The target was a diguanylate cyclase from Bacteroides, possibly a single domain of it.

Target sequence: MYRDLFMTEDEELKARIEAAKKDLSFFSLYWDDIQNTDWISNEELEEGINDCLDDLNDAQDKLNENGSPP

Starting nanobody, numbered sequentially along the chain: QVQLQESGGGLVQAGDSLRLSCTTSGSLSSFFMVGWFRQAPGEEREFGASINDGGGTLYADSVKGRFTISRDNAKNTVYLQMNSLKAEDTAVYYCAALSRRRRGFGLLYDYWGQGTQVTVSS

This is the structural model for those sequences.
């Protein structure tokens, strides 16, 4: 089995947190460029950031309910 | 079934130019974003360039001024023109696309091609 083939719920939650952190890091790294191009609007950037923060908060809340340390 | 097919990779010398193509099986205009990423051996995949459905672009600092992303909706193709190639540009180049149906963007692309190898010898 299979532990290597299946993630626990907590492992999946931690992976979601890391994915959201990578997206936030991308927005941070390219912040000035995004502001100076027409790649996405400020509204789309704000929505993307809020989606990432919601994912982080939801996954962290679930980990806390499971008793997992941060 | 959305499929992305990269082509145009190969072996070139430092200072050469190369143009990569990414052809979509569906209408290119249905994607919010199409981008190019690259992965060198033993490294994480990194962002290269992206173009939105209105033609706006974003480039990684490492390729600004040397690479140009463009699109041709009639051919359902996105291009990456790579000029002044360096040994450090050696990588597998992946095309990726983000559907307009999702509000996410950044590194969370829905569809990925198989990649095309670019090797730049010094």
């Amino acid at each position: 089995m299979y532990r290597d083939l299946f993630m626990t719920e907590d492992e999946e939650l931690k992976a979601r947190i890391e994915a959201a952190k990578k997206d936030l890091s991308f927005f941070s790294l390219y912040w000035d460029d995004i502001q100076n191009t027409d790649w996405i609007s400020n509204e789309e950037l704000e929505e993307g950031i809020n989606d990432c923060l919601d994912d982080l908060n939801d996954a962290q809340d679930k980990l806390n309910e499971n008793g997992s340390p941060p | 079934q959305v499929q992305l097919q990269e082509s145009g990779g190969g072996l070139v010398q430092a200072g050469d130019s190369l143009r990569l193509s990414c052809t979509t099986s569906g209408s290119l205009s249905s994607f919010f974003m199409v981008g190019w990423f690259r992965q060198a051996p033993g490294e994480e995949r990194e962002f290269g360039a992206s173009i939105n459905d209105g033609g706006g672009t974003l480039y990684a600092d490492s390729v600004k001024g040397r690479f140009t992303i463009s699109r041709d909706n009639a051919k359902n193709t996105v291009y990456l023109q790579m000029n002044s190639l360096k040994a450090e540009d050696t990588a597998v180049y992946y095309c990726a696309a983000l559907s307009r149906r999702r509000r996410g963007f950044g590194l969370l692309y829905d569809y990925w091609g198989q990649g095309t190898q670019v090797t730049v010898s010094s």

All structures and binding effects described here were predicted by computation rather than measured.

The binder bearing N52S/L58F/L108R was predicted to engage the target far less tightly than the starting design, which remained the baseline. In CDR2, Asn52 had hydrogen-bonded to the backbone of target Asp38 and Trp39, and Leu58 had rested against target Phe26, Asp33, Ile34 and Trp39. In CDR3, Leu108 had touched target Asp23. The mutant could not be placed reliably, so its contacts offered no explanation.

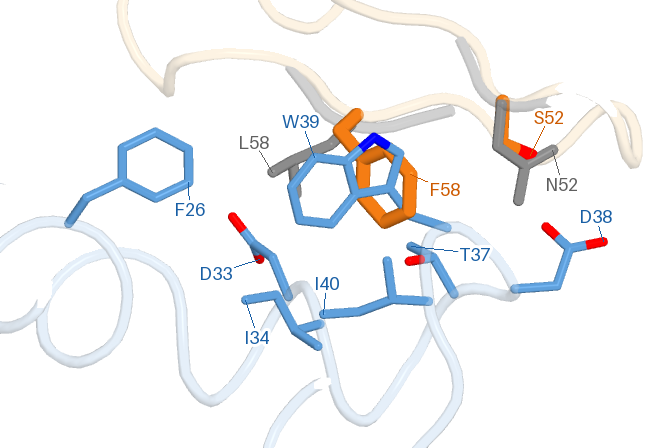
L58F/N52S overlaid on the baseline pose near target Phe26, Asp38 and Trp39, with old side chains gray, new ones orange and target residues blue. Throughout, dashed lines are the polar contacts of just the one model drawn; some don't hold up in repeat predictions, and the text doesn't count them.

S50M/F105W/L108F appeared to leave predicted affinity lower, and was dropped. Met50 reached target Phe26 but gave up the serine's hydrogen bond to target Trp39, while binder Asn52 lost its bond to target Asp38. In CDR3, Trp105 added contact with target Trp39, and Phe108 left target Asp23 for Ala19 and Lys22. The extra bulk may not have repaid the lost hydrogen bonds.

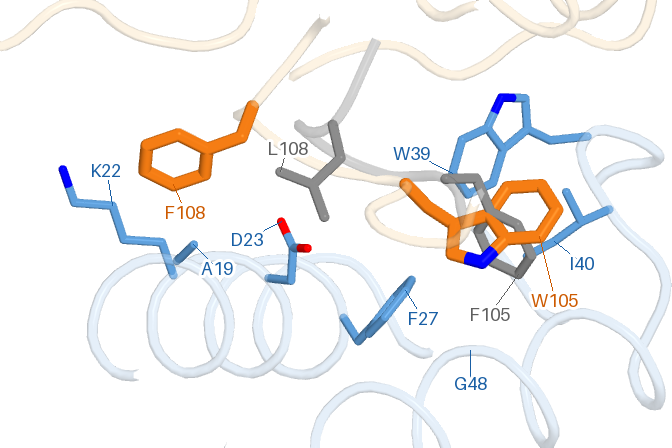
F105W/L108F beside target Ala19, Lys22, Phe27 and Trp39.

For G56D/F105D, the prediction was worse binding, and the baseline stood. Gly56 in CDR2 had only grazed the target, whereas Phe105 had covered target Phe27, Ile40, Glu44 and Gly48. No dependable pose emerged, but a carboxylate would plausibly suit this partly hydrophobic, partly acidic patch poorly.

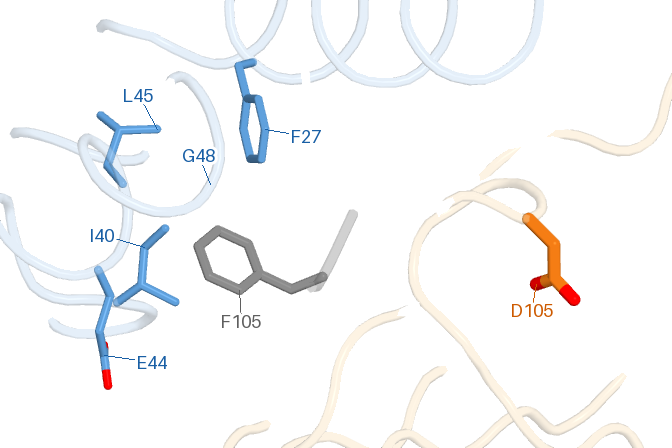
F105D overlaid on the baseline pose near target Phe27, Ile40 and Glu44.

Introduced into the baseline, L58V/F105Y/L107K was a large setback for modelled binding and was discarded. Leu107 in CDR3 had lain against target Lys22 and Phe26, with its backbone bonded to target Asp23. The edits shortened one hydrophobic side chain and made two others more polar, possibly weakening their packing, although the mutant's placement was uncertain.

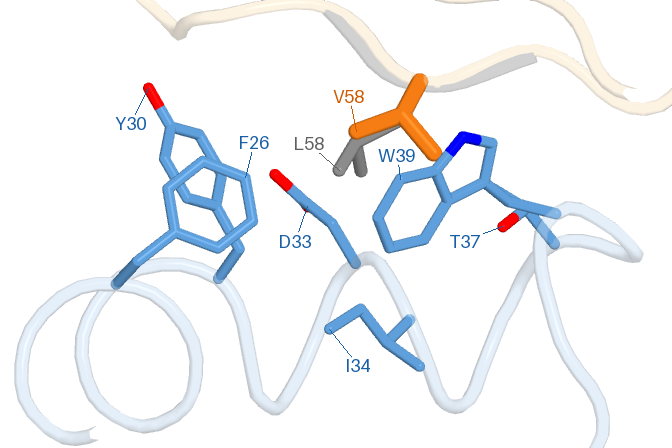
L58V overlaid on the baseline pose near target Phe26, Ile34 and Trp39.

After G56K/Y109F, the binder was expected to bind more loosely, and neither edit was kept. Lys56 met target Asp38 without forming a salt bridge, and Phe109 in CDR3 lost the tyrosine's faint contact with target Trp39. The bond from binder Asn52 to the backbone of target Asp38 also disappeared, though its share in the decline was unclear.

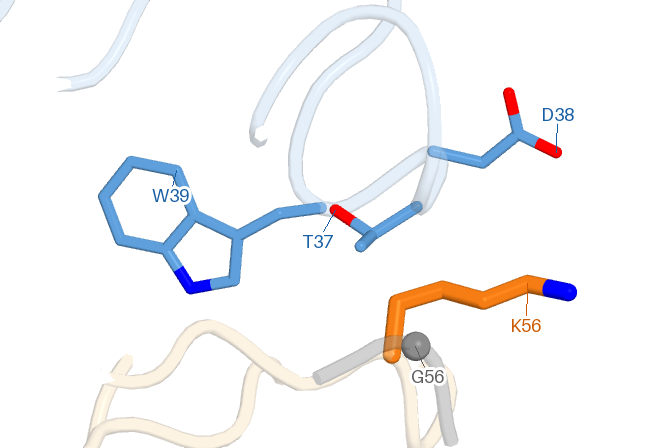
G56K beside target Thr37, Asp38 and Trp39.

The S50I/L58F/L107Y mutant was computed to hold the target less tightly than the baseline and was set aside. Isoleucine removed the hydroxyl at position 50, which had hydrogen-bonded to target Trp39, and aromatic rings replaced two leucines that had touched target Phe26. Without a trustworthy pose, the cause remained open.

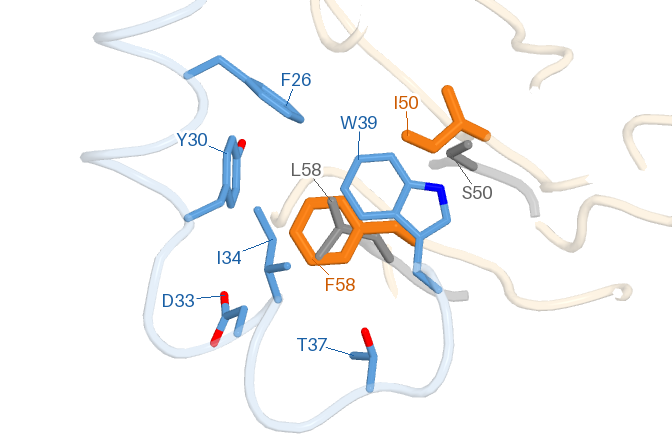
L58F/S50I beside target Phe26, Tyr30 and Trp39.

T57A/L58F/F105W seemed to leave predicted affinity about where it was, so the baseline was retained. Ala57, like the threonine, only brushed the target loop from Thr37 to Trp39. Phe58 kept the leucine's partners and added target Tyr30 and Thr37, but binder Phe47 lost target Tyr30, and Trp105 retained only target Phe27 and Ile40. Gains and losses may have cancelled.

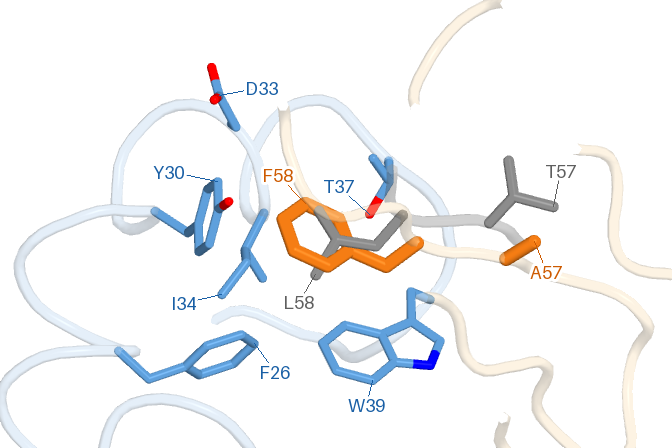
L58F/T57A beside target Tyr30, Thr37 and Trp39.

The forecast for F32S/R103K/G106D was much worse binding, and the edits were abandoned. Phe32 in CDR1 had leaned on target Ile40 and Glu44. In CDR3, Arg103 had skimmed target Asp51, and Gly106 target Asp23 and Phe26. Losing the ring or bringing an acid near target Asp23 could have been responsible, but no reliable structure distinguished the possibilities.

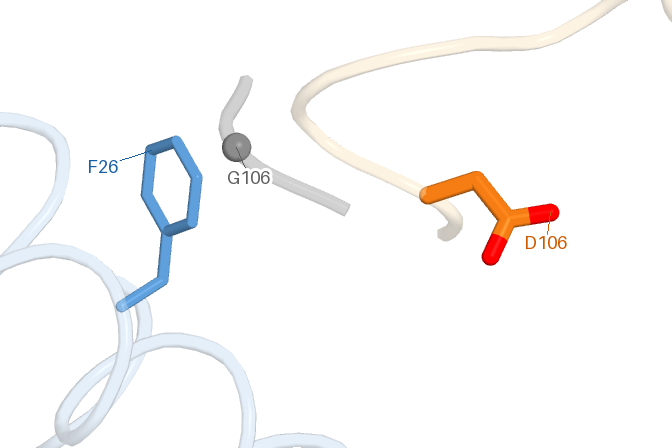
G106D overlaid on the baseline pose near target Phe26.

F32H/L107R was a roughly neutral change for predicted binding and was not adopted. His32 traded packing for a hydrogen bond to target Glu44. Arg107 kept the backbone bond to target Asp23 but lost the leucine's packing, and binder Leu58 lost target Ile34. In possible compensation, binder Phe105 met target Arg16, and the backbones of binder Phe105 and Gly106 bonded to target Asp55.

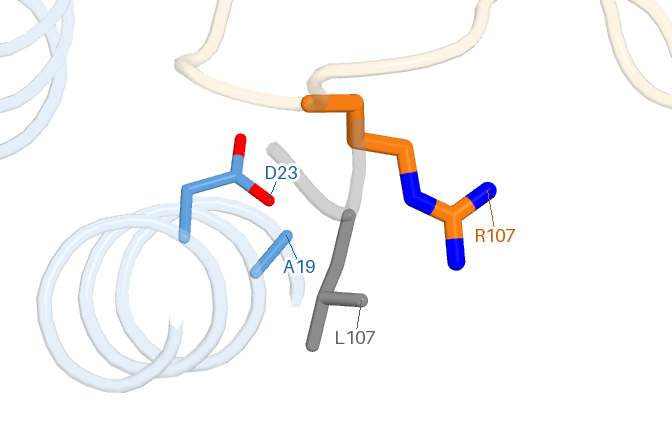
L107R near target Ala19 and Asp23, with the old binder overlaid on the new pose.

After L58G/Y59T, modelled binding was far looser, and the baseline held. Tyr59 had made only glancing contact with target Tyr30 and Asp33, so removing the Leu58 side chain from the hydrophobic patch around target Phe26 and Trp39 seemed the likelier cause. The mutant's pose was too uncertain to confirm this.

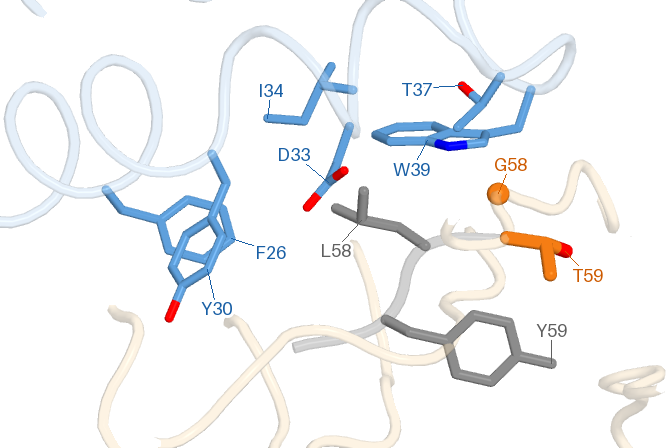
L58G/Y59T beside target Phe26, Tyr30, Asp33 and Trp39.

The binder carrying G56L/G106T/L107N was predicted to grip the target far less tightly and was rejected. No convincing complex was obtained. Replacing two glycines at the edge of the interface may have crowded or strained the loops, and asparagine would probably replace leucine poorly against target Phe26.

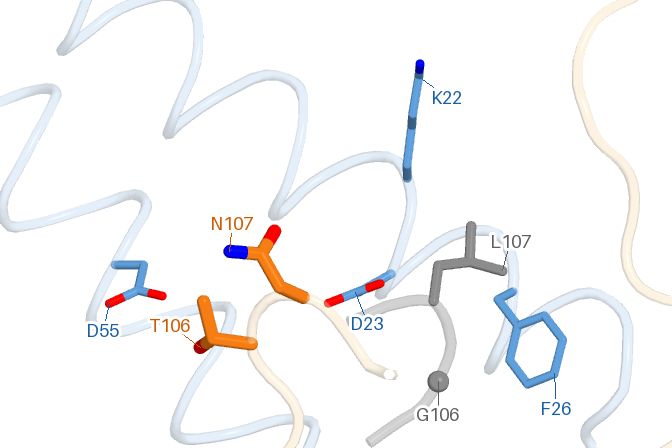
G106T/L107N overlaid on the baseline pose near target Lys22, Asp23 and Phe26.

T57S/L58F/L108R appeared to raise predicted affinity, and became the new baseline. Ser57 remained peripheral, while Phe58 again added target Tyr30 and Thr37 as binder Phe47 lost that tyrosine. Where leucine had merely touched target Asp23, Arg108 also reached target Ala19 and formed salt bridges with target Asp23 and Asp55, a good match for this acidic surface. In the framework, binder Glu44 paired with target Lys22, and binder Asp61 gained a backbone hydrogen bond to target Tyr30. The first mutant had also contained L58F/L108R, so the value of this pair evidently depended on its context.

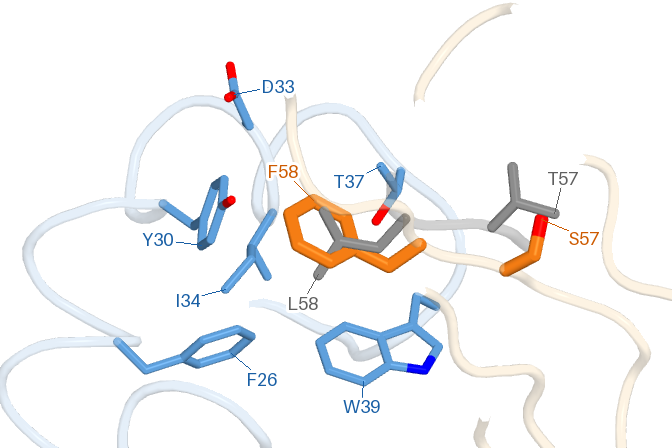
L58F/T57S beside target Phe26, Tyr30, Thr37 and Trp39.

For F58Y/L107Y, the prediction was far worse binding than the new baseline, and neither edit survived. A hydroxyl might have fitted poorly where Phe58 was closely surrounded, or tyrosine might have been too large for the Leu107 site against target Lys22, Asp23 and Phe26. The mutant could not be positioned with confidence.

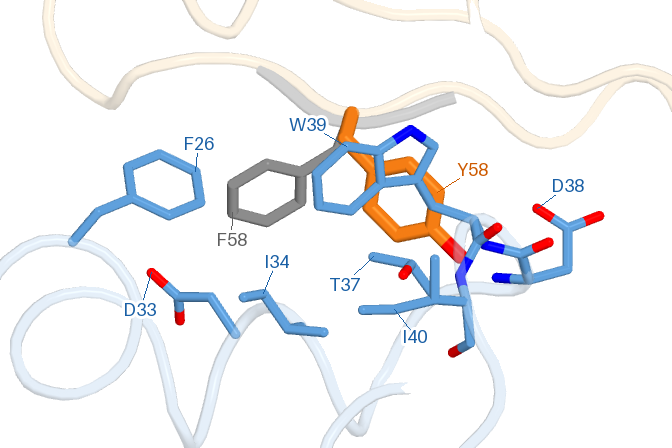
F58Y overlaid on the baseline pose near target Phe26, Ile34 and Trp39.

F32S/R103Q/L107R was a severe setback for computed binding and was dropped. In this baseline Phe32 scarcely reached target Glu44, but Arg103 formed a salt bridge with target Asp55, which neutral glutamine could not reproduce. That loss may have compounded the removal of Leu107, though no credible pose showed it.

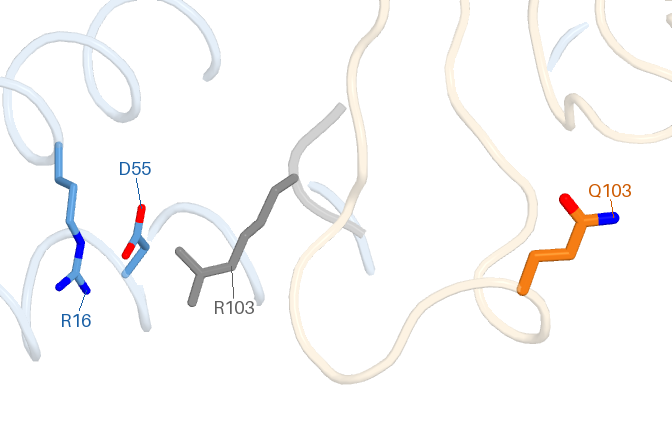
R103Q overlaid on the baseline pose near target Arg16 and Asp55.

After N52S/G104L, the binder was expected to bind more tightly, and both edits entered the baseline. Ser52 kept the packing and backbone bond with target Trp39 but not the bond to target Asp38, which thus appeared dispensable here. In CDR3, Leu104 lay against target Asp51 and Asp55, where glycine had made no lasting contact. Binder Phe32 also replaced binder Arg101 against target Glu44. The leucine's added surface may have helped, but neither edit was tested alone.

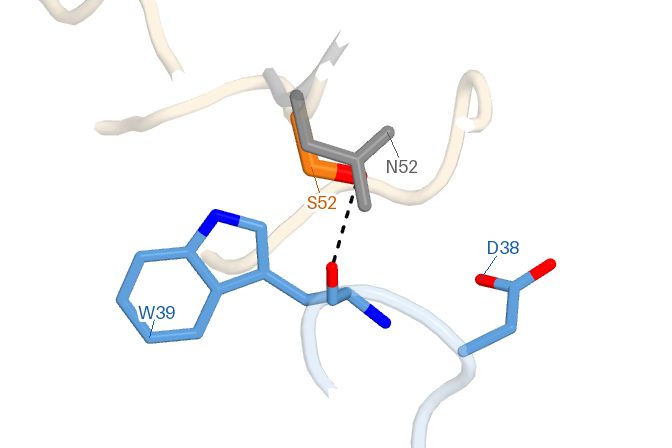
N52S beside target Asp38 and Trp39.

The F105H/L107I mutant was modelled as engaging the target far less tightly than this baseline and was discarded. Phe105 had covered target Phe27, Ile40 and Gly48, and Leu107 had adjoined target Lys22 and Phe26. Histidine's polarity or isoleucine's branching near the backbone could have disturbed these contacts, although the bound arrangement was unresolved.

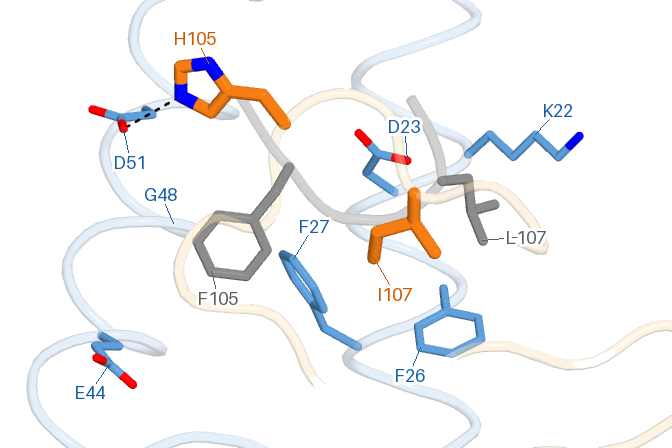
F105H/L107I beside target Lys22, Phe26, Phe27 and Gly48.

M33L/R103K seemed to leave predicted affinity higher, and was carried forward. Leu33 in CDR1 touched target Trp39 and Lys103 touched target Asp51, just as their predecessors had, so these contacts did not explain the gain. Binder Leu104 newly reached target Phe27, suggesting that CDR3 had settled differently.

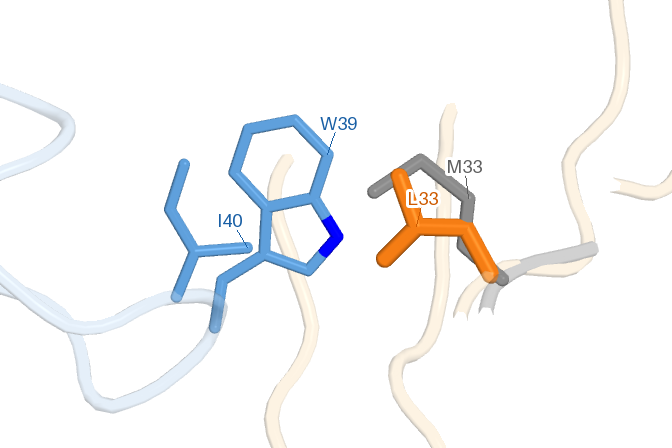
M33L beside target Trp39 and Ile40.

The best design overall carried M33L/N52S/T57S/L58F/R103K/G104L/L108R. Its interface was modelled with confidence, and it was predicted to bind far better than the starting nanobody.

Final sequence: QVQLQESGGGLVQAGDSLRLSCTTSGSLSSFFLVGWFRQAPGEEREFGASISDGGGSFYADSVKGRFTISRDNAKNTVYLQMNSLKAEDTAVYYCAALSRRRKLFGLRYDYWGQGTQVTVSS

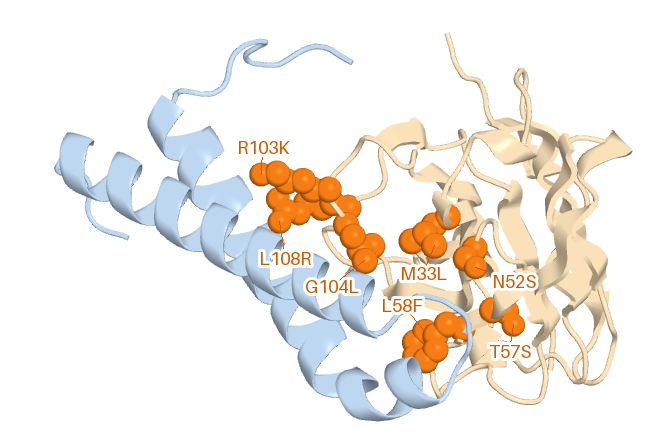
The whole final complex, with the target pale blue, the binder pale orange and side chains that differ from the start as orange spheres.

Taken together, the predictions favored a binder that surrounded target Trp39 and Phe26. Small hydrogen-bonding residues at binder positions 50 and 52 and an aliphatic residue at 33 met the tryptophan, phenylalanine at 58 spanned both rings, and binder Phe47 and Leu107 adjoined target Phe26. In CDR3, they favored hydrophobic residues at 104 and 105, with Leu104 finally on target Phe27 and Gly48, and Phe105 shifted to target Asp51, Cys52 and Asp55. Binder Phe32 covered target Ile40 and Glu44. Basic side chains complemented the target's acids, with binder Arg108 at target Asp23 and Asp55, Arg100 at target Glu44, and Lys103 at target Asp51.

The predictions disfavored mutants with bulky hydrophobic residues at binder position 50, small residues or tyrosine at 58, more polar residues at 105, or replacements for Gly56 and Gly106, and no mutant lacking Leu107 improved on its baseline. Because every mutant combined edits, these preferences applied more securely to the combinations than to any single residue.